# Tuning a minibinder against ribosomal protein uS17

The surface covered here is a stretch of β-sheet on uS17, a small ribosomal subunit protein from Delftia acidovorans. Valine, methionine, isoleucine and leucine offer hydrophobic contact, with lysines and a glutamate among them. A 79-residue minibinder lays four strands across this surface and reaches toward the target's C-terminal tail.

Target sequence: MTEAKKSLKRTLIGKVVSDKRAKTVTVMVERRVKHPIYDKIMIKSSKYHAHDEQGEYKLGDVVEITESRPLSKTKNWVATRLVQKAALV

Starting binder sequence: GVPFYVNFIADPDVIVLFVYDKDYVEIGFYVFDPDDGKIRMVVFENPEIKLSREERREVFRRAGRIFRRKLEEYLREHQ

The two are predicted to dock like this:
Amino acid sequence: MTEAKKSLKRTLIGKVVSDKRAKTVTVMVERRVKHPIYDKIMIKSSKYHAHDEQGEYKLGDVVEITESRPLSKTKNWVATRLVQKAALV
Amino acid sequence: GVPFYVNFIADPDVIVLFVYDKDYVEIGFYVFDPDDGKIRMVVFENPEIKLSREERREVFRRAGRIFRRKLEEYLREHQ
Repeated sequence: MTEAKKSLKRTLIGKVVSDKRAKTVTVMVERRVKHPIYDKIMIKSSKYHAHDEQGEYKLGDVVEITESRPLSKTKNWVATRLVQKAALV
Repeated sequence: GVPFYVNFIADPDVIVLFVYDKDYVEIGFYVFDPDDGKIRMVVFENPEIKLSREERREVFRRAGRIFRRKLEEYLREHQ
């Protein structure tokens, strides 16, 4: 356990799929689920808009996003940590 | 050819194709940027990826063709 027990904020890890908006990254978080009928592993994805005040996270980075008070009507997550930097071919 | 999986997601503001090896290890993705009309490719570096560099190039080349086809179909239907 990290120190999450002392925090009321949720964290998620995902991939930056857009960094085109000022101070905002779009992060896709994947989870693996077993399909109840076909009994095979499926991947479900959820989209989050996370605040990036310094503009430091780039397309392809794996980042941690942390739940925050709403920064706008559609943005209540903050990109808080670089987990893995992207590489391009 | 080299076996792989893809997952195309068109969710209003996000058009991406995630690319996986045969064991569903994530190896990268393609994304479409509607502002400049460009397709961008991201390649992950992950020690769990068992494909050689040459195999990864083949997979991404083939995945790129799939993404362009799906992207064109999507844009035609939603324009």

All structures and binding outcomes below are a computational model's predictions, not experimental observations. Each mutant is made from, and compared with, the template, meaning the best design so far. Its changes carry forward only if it ranks higher.

## The binder's loops and central strands

The first mutant is Tyr24His/Glu45Arg. Binder Tyr24 rests against target Ile43 and makes a backbone hydrogen bond to target Arg32, while binder Glu45 has a backbone bond to target Gln84 and touches target Ala87. Against the template, predicted binding is judged worse. No reliable bound arrangement emerges, and this pair alone cannot show which change is responsible.

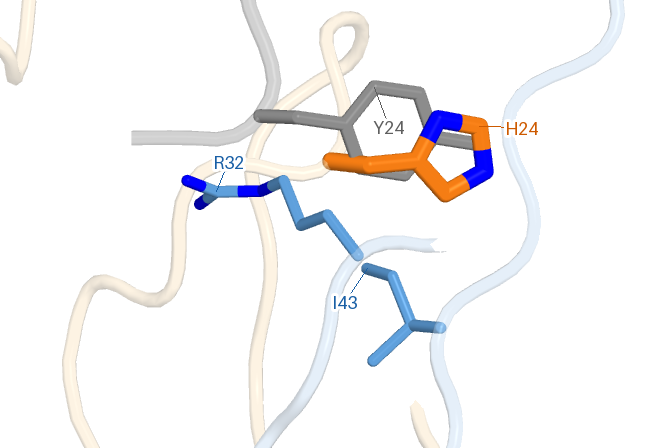
Tyr24His beside target Arg32 and Ile43, with the old side chain in gray, the new one in orange and target residues in blue. Here and below, any dashes link polar atoms that lie close in one sampled model; the text counts only contacts that most of the models share.

Phe29Tyr adds a hydroxyl to a ring on the binder's third strand that lies over target Val17, Leu59 and Gly60. As modeled, it appears to impair binding severely. The binder can no longer be placed with confidence, perhaps because a polar group is costly to fit into this largely nonpolar patch.

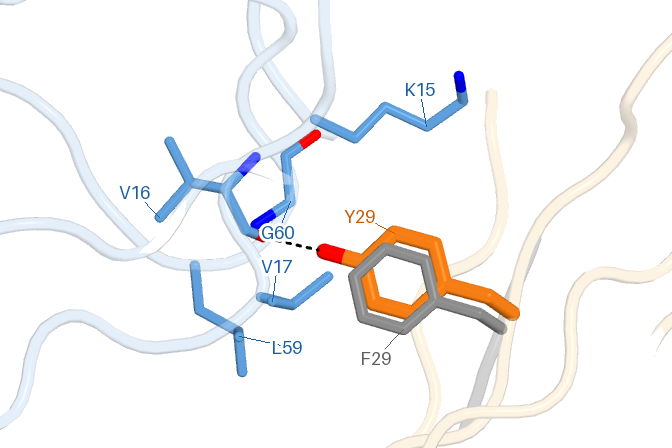
Phe29Tyr with target Val17, Leu59 and Gly60.

Glu26Lys reverses the charge of a binder loop residue that forms a salt bridge with target Lys15 and sits near target Glu30. Owing to this change, the predicted complex weakens greatly. Its geometry becomes uncertain, but repulsion from target Lys15 plausibly outweighs any attraction to the nearby glutamate.

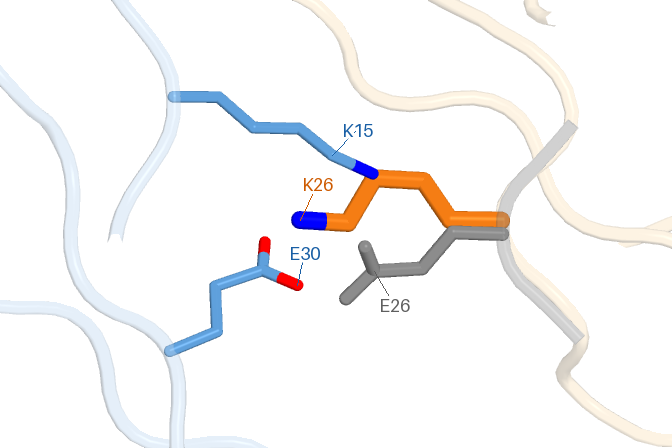
Glu26Lys near target Lys15 and Glu30.

Phe18Arg replaces a ring on the binder's second strand that contacts target Lys15 and Met28. The bottom line is much poorer predicted binding. There is no dependable structure to inspect, though a positive charge beside that lysine is a likely liability.

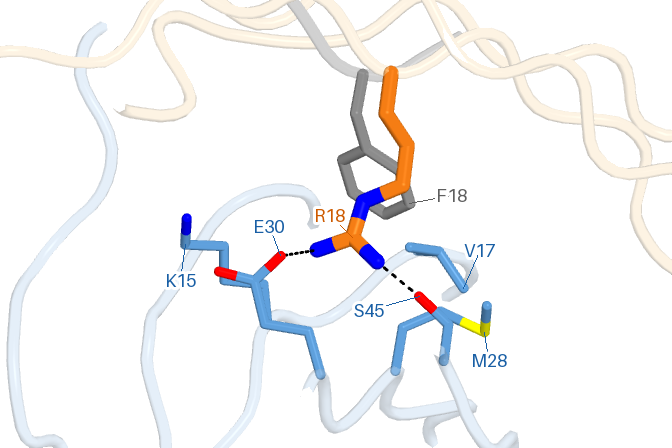
Phe18Arg among target Lys15, Val17, Met28 and Glu30.

Glu45Arg now comes alone, at the binder loop position that meets target Gln84 and Ala87. Its computed binding is judged about equivalent to the template's. Arginine preserves both interactions, as one might expect when the hydrogen bond involves backbone. This points to Tyr24His, alone or in combination, as the source of the first mutant's loss.

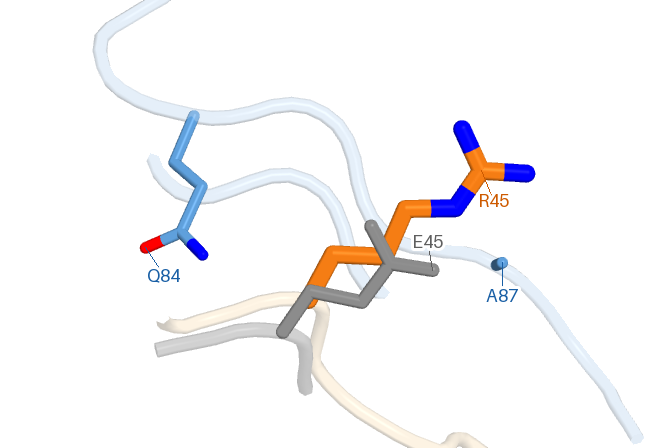
Glu45Arg beside target Gln84 and Ala87.

Tyr24Phe removes the hydroxyl from the binder residue next to target Arg32 and Ile43. In the model, binding appears essentially unaffected. The backbone bond survives and the ring now leans on target Ile41, suggesting that the hydroxyl contributes little.

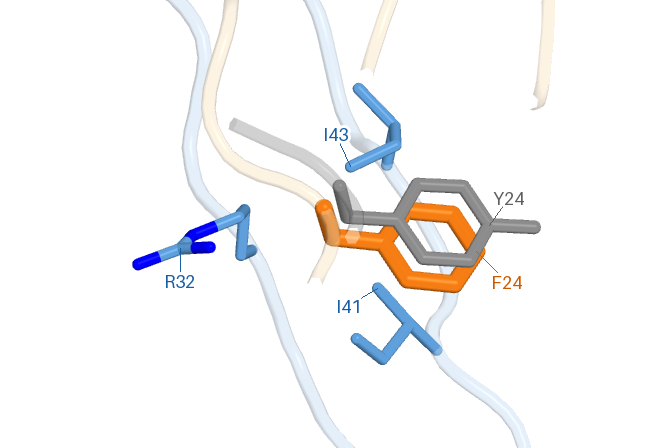
Tyr24Phe with target Arg32, Ile41 and Ile43.

## Around the target's lysines and the neighboring rim

Tyr20Ser/Phe44Leu shrinks two binder aromatics: Tyr20 hydrogen-bonds to target Glu30 and touches target Ile43, while Phe44 lies against target Lys15. With these changes, the modeled complex weakens. Leucine still reaches the lysine, but serine finds no lasting partner, and binder Tyr24 loses its backbone bond to target Arg32. The contacts cast more suspicion on Tyr20Ser, although neither change is tested alone.

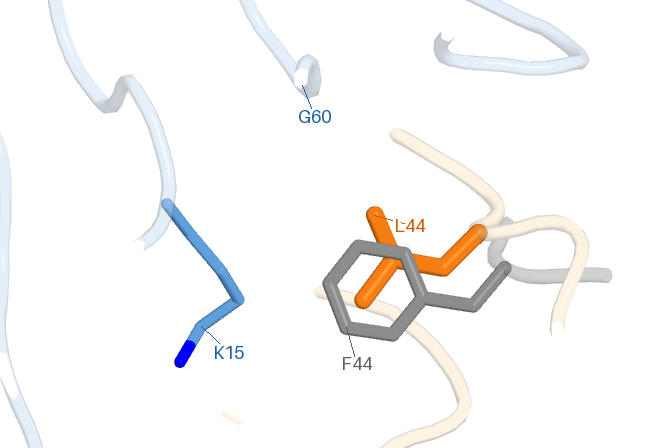
Phe44Leu near target Lys15 and Gly60.

Tyr24Asp puts a short acidic side chain in place of the binder ring that covers target Ile43. The upshot is little difference in predicted binding. Aspartate gives up that packing and keeps the backbone bond to target Arg32, so the ring seems dispensable.

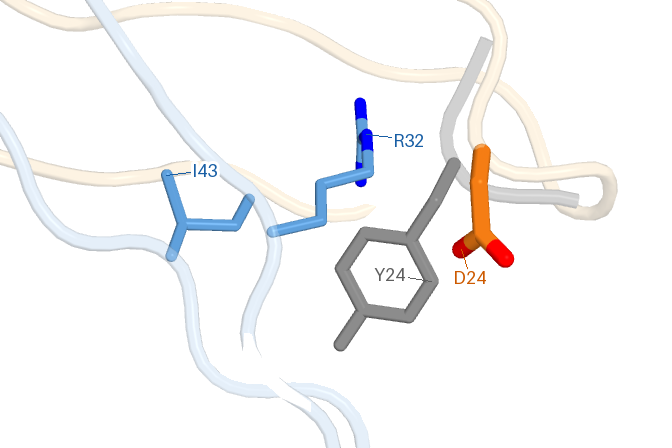
Tyr24Asp beside target Arg32 and Ile43.

Asp13Gln neutralizes and lengthens a binder loop residue that only grazes target Lys47 and His49. Compared with the template, its predicted binding is far worse. The model settles on no convincing complex. Such slight original contacts do not explain so large a loss, though negative charge near the lysine may matter even without close packing.

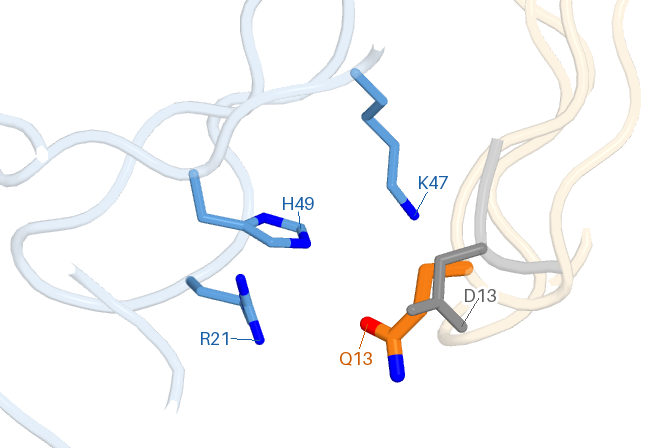
Asp13Gln with target Arg21, Lys47 and His49.

Phe18Leu keeps a hydrophobic side chain where the binder meets target Lys15 and Met28, but trades a flat ring for a branched shape. When modeled, it appears to impair binding sharply. No trustworthy placement is found. Leucine may fit this space poorly, and hydrophobicity alone is apparently not enough here.

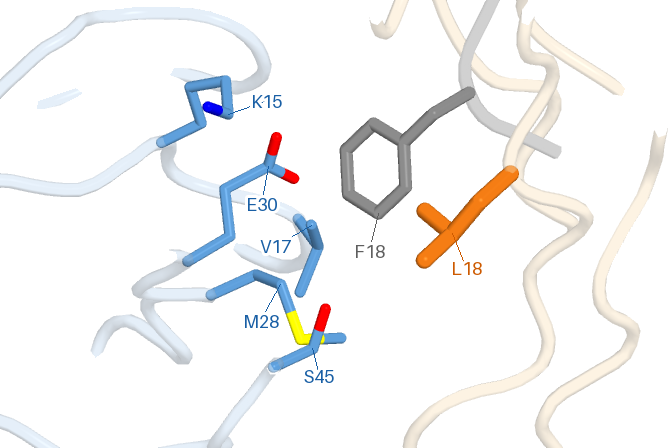
Phe18Leu among target Lys15, Val17, Met28 and Glu30.

Glu26Tyr replaces the binder carboxylate that pairs with target Lys15 close to target Glu30. The predicted complex holds about as well as before. Tyrosine lies along the lysine, while binder Phe44 leaves it for target Val62, Gln84 and Ala86. New packing and relief of acid-to-acid repulsion may offset the missing salt bridge. Removing a charge can thus be far milder than reversing it.

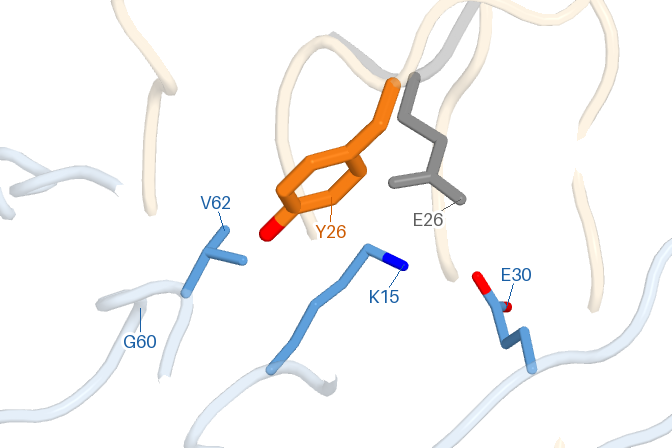
Glu26Tyr with target Lys15, Glu30, Gly60 and Val62.

Tyr24Glu brings a longer acid to the binder loop beside target Arg32 and Ile43. The net result is poorer predicted binding. Glutamate retains the backbone bond and loses the packing, just as aspartate does, so the contacts do not explain why the two differ.

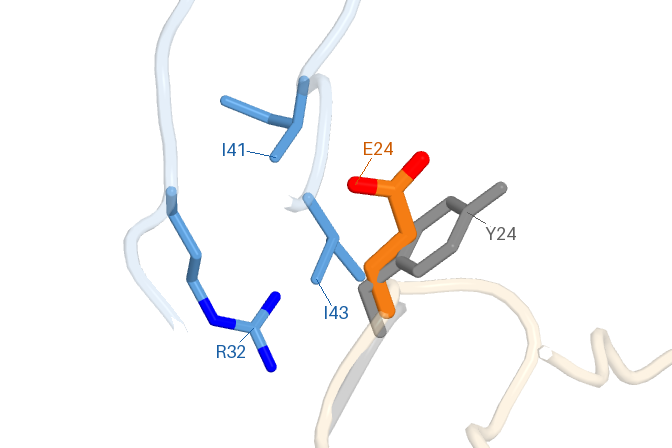
Tyr24Glu with target Arg32, Ile41 and Ile43.

## The binder's first and fourth strands and nearby loops

Ile9Tyr enlarges a residue on the binder's first strand that sits on target Met28. Set against the template, its predicted binding is far better, and this mutant becomes the new template. Tyrosine keeps the methionine contact and extends to target Ser45, while binder Asn7 gains hydrogen bonds to target Glu30 and Ser45. The larger side chain probably helps seat the strand, so part of its benefit may come through a neighbor.

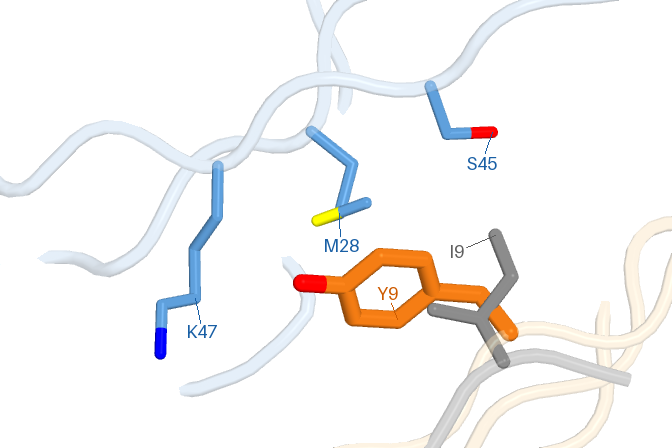
Ile9Tyr with target Met28, Ser45 and Lys47.

Glu45Tyr, made with binder Tyr9 in place, alters the loop residue that meets target Gln84 and Ala87. It appears to leave modeled binding much the same and is not kept. Tyrosine still touches the alanine but lacks the backbone bond, which suggests that this bond is worth little.

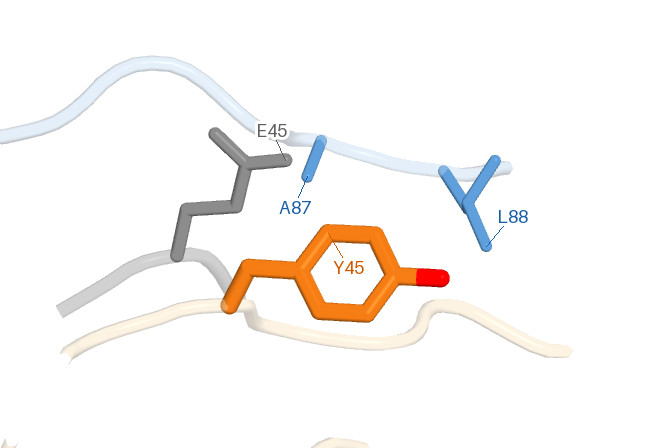
Glu45Tyr beside target Ala87 and Leu88.

Asp11Ser/Glu26Arg changes two binder acids, which form salt bridges with target Lys47 and Lys15, respectively. As a result, the computed complex weakens drastically. No well-defined binding mode remains. Arginine at binder position 26 may be repelled as lysine presumably is, but its effect cannot be separated from the loss of binder Asp11.

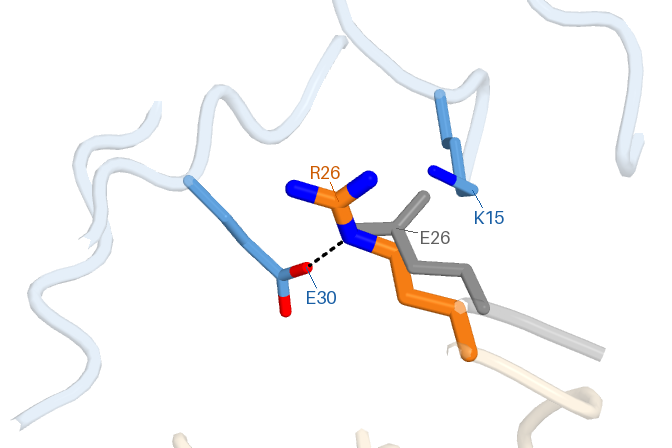
Glu26Arg near target Lys15 and Glu30.

Phe44Tyr adds a hydroxyl to a ring on the binder's fourth strand, which in this template touches target Lys15 and Val62. The outcome is improved predicted binding, and the change joins Ile9Tyr in the template. Tyrosine retains those contacts, adds packing against target Gly60 and Ala86, and hydrogen-bonds to the glycine's backbone. The hydroxyl likely pays off because it finds a partner without costing the ring its existing contacts.

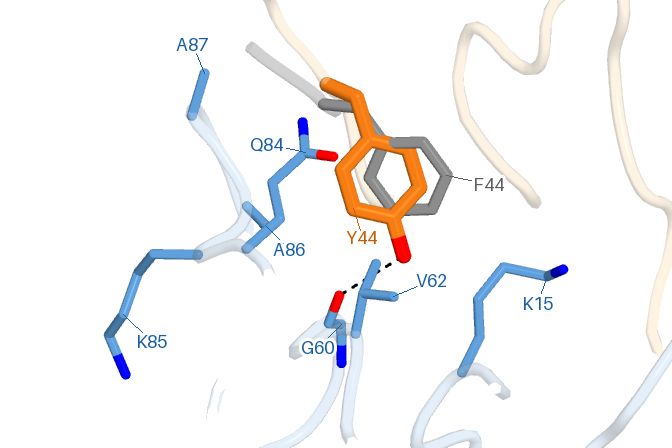
Phe44Tyr among target Lys15, Gly60, Val62 and Ala86.

## The target's sheet face and tail

Phe29Tyr/Glu45His alters the binder ring now covering target Lys15, Val17, Leu59 and Gly60, along with the loop residue at target Gln84 and Ala87. Predicted binding is judged far worse than the template's. Binder Tyr29 hydrogen-bonds to the backbone of target Val16 and Gly60 but leaves target Leu59, and the histidine only brushes the tail. Binder Met41 gains a backbone bond with target Val89, while binder Tyr44 loses its bond to target Gly60.

Given its earlier result alone, Phe29Tyr is the likelier cause. New hydrogen bonds need not help if they displace other interactions.

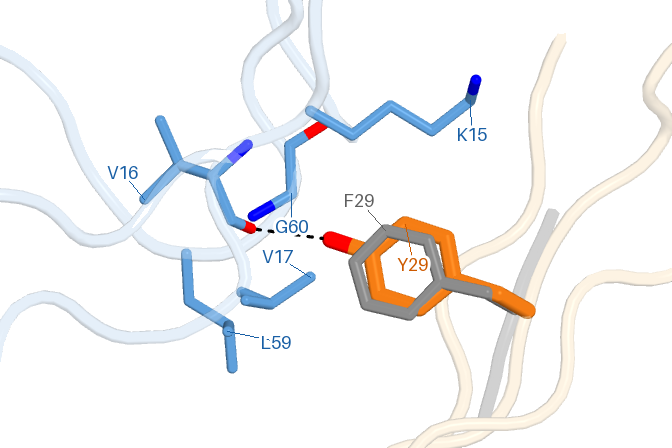
Phe29Tyr with target Lys15, Val16, Val17, Leu59 and Gly60.

Asp13Glu/Phe18Ser lengthens a binder acid that now forms a salt bridge with target Lys47, and removes the ring spanning target Lys15, Val17, Met28 and Glu30. Modeled together, the changes appear to enhance binding, and both enter the template. Binder Glu13 keeps the salt bridge and adds hydrogen bonds to target Thr26 and His49, while binder Ser18 bonds to target Lys15 and Glu30. Elsewhere, binder Val16 reaches target Met28, binder Tyr24 trades its backbone bond to target Arg32 for packing, and binder Tyr44 loses touch with target Lys15.

Glutamate plausibly supplies reach while keeping the charge that glutamine lacks. Serine may satisfy the charged neighbors in a way that leucine and bulky arginine cannot. Neither change is isolated, so the credit belongs to the pair.

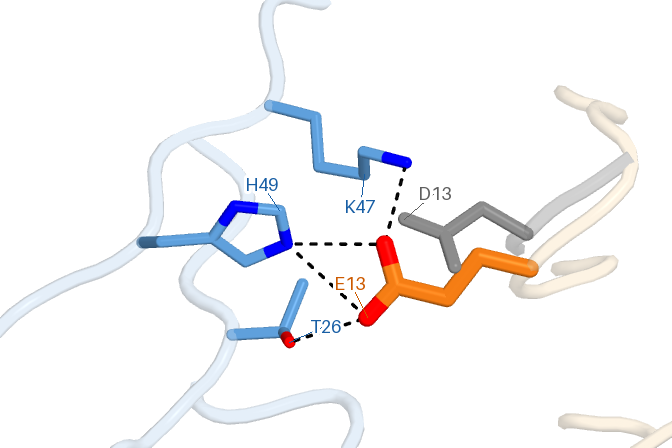
Asp13Glu with target Thr26, Lys47 and His49.

Glu45Lys reverses the charge of a binder residue whose only remaining contact is target Ala87. The predicted complex stays about as strong as before, and the template stands. Lysine makes the same contact, consistent with a position largely indifferent to charge.

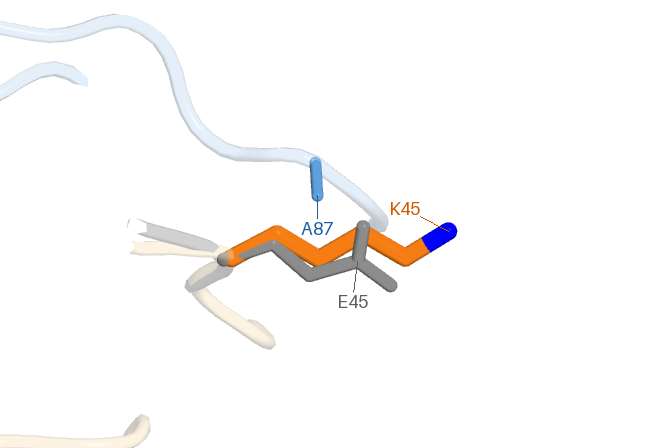
Glu45Lys beside target Ala87.

## The interface as a whole

The best design is Ile9Tyr/Asp13Glu/Phe18Ser/Phe44Tyr. It is predicted to bind far better than the start, with a confidently modeled interface.

Final binder sequence: GVPFYVNFYADPEVIVLSVYDKDYVEIGFYVFDPDDGKIRMVVYENPEIKLSREERREVFRRAGRIFRRKLEEYLREHQ

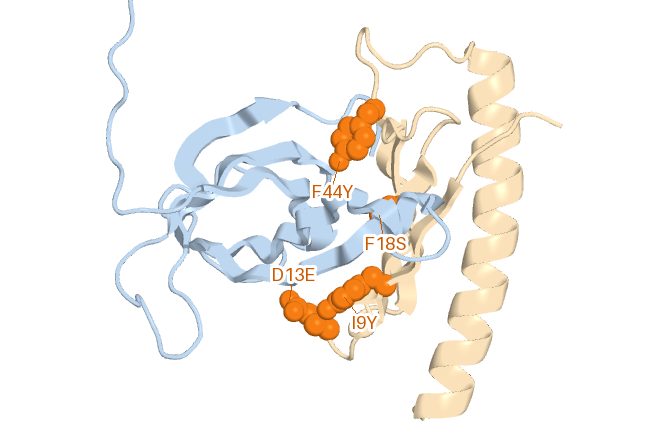
The final complex, with the target in pale blue, the binder in pale orange and side chains that differ from the start as orange spheres.

The predictions favor aromatic residues matched to their surroundings. Tyrosine at binder position 9, over target Met28 and Ser45, gives the largest gain, and tyrosine at 44 reaches the backbone of target Gly60. Binder position 29, over target Val17 and Leu59, prefers phenylalanine to tyrosine.

They also favor acids facing the target's lysines: binder Asp11 and Glu13 at target Lys47, and binder Glu26 at target Lys15, where tyrosine serves about equally well. Binder Glu13 is supported together with a small, polar Ser18. Binder Asn7 and Tyr20 share that serine's partner, target Glu30, and seem worth retaining.

The changes to avoid, by these predictions, are a positive charge at binder position 26, arginine or leucine at 18, glutamine at 13, tyrosine at 29, and glutamate or probably histidine at 24. Binder position 45 accepts arginine, lysine or tyrosine, but none offers an expected gain in affinity.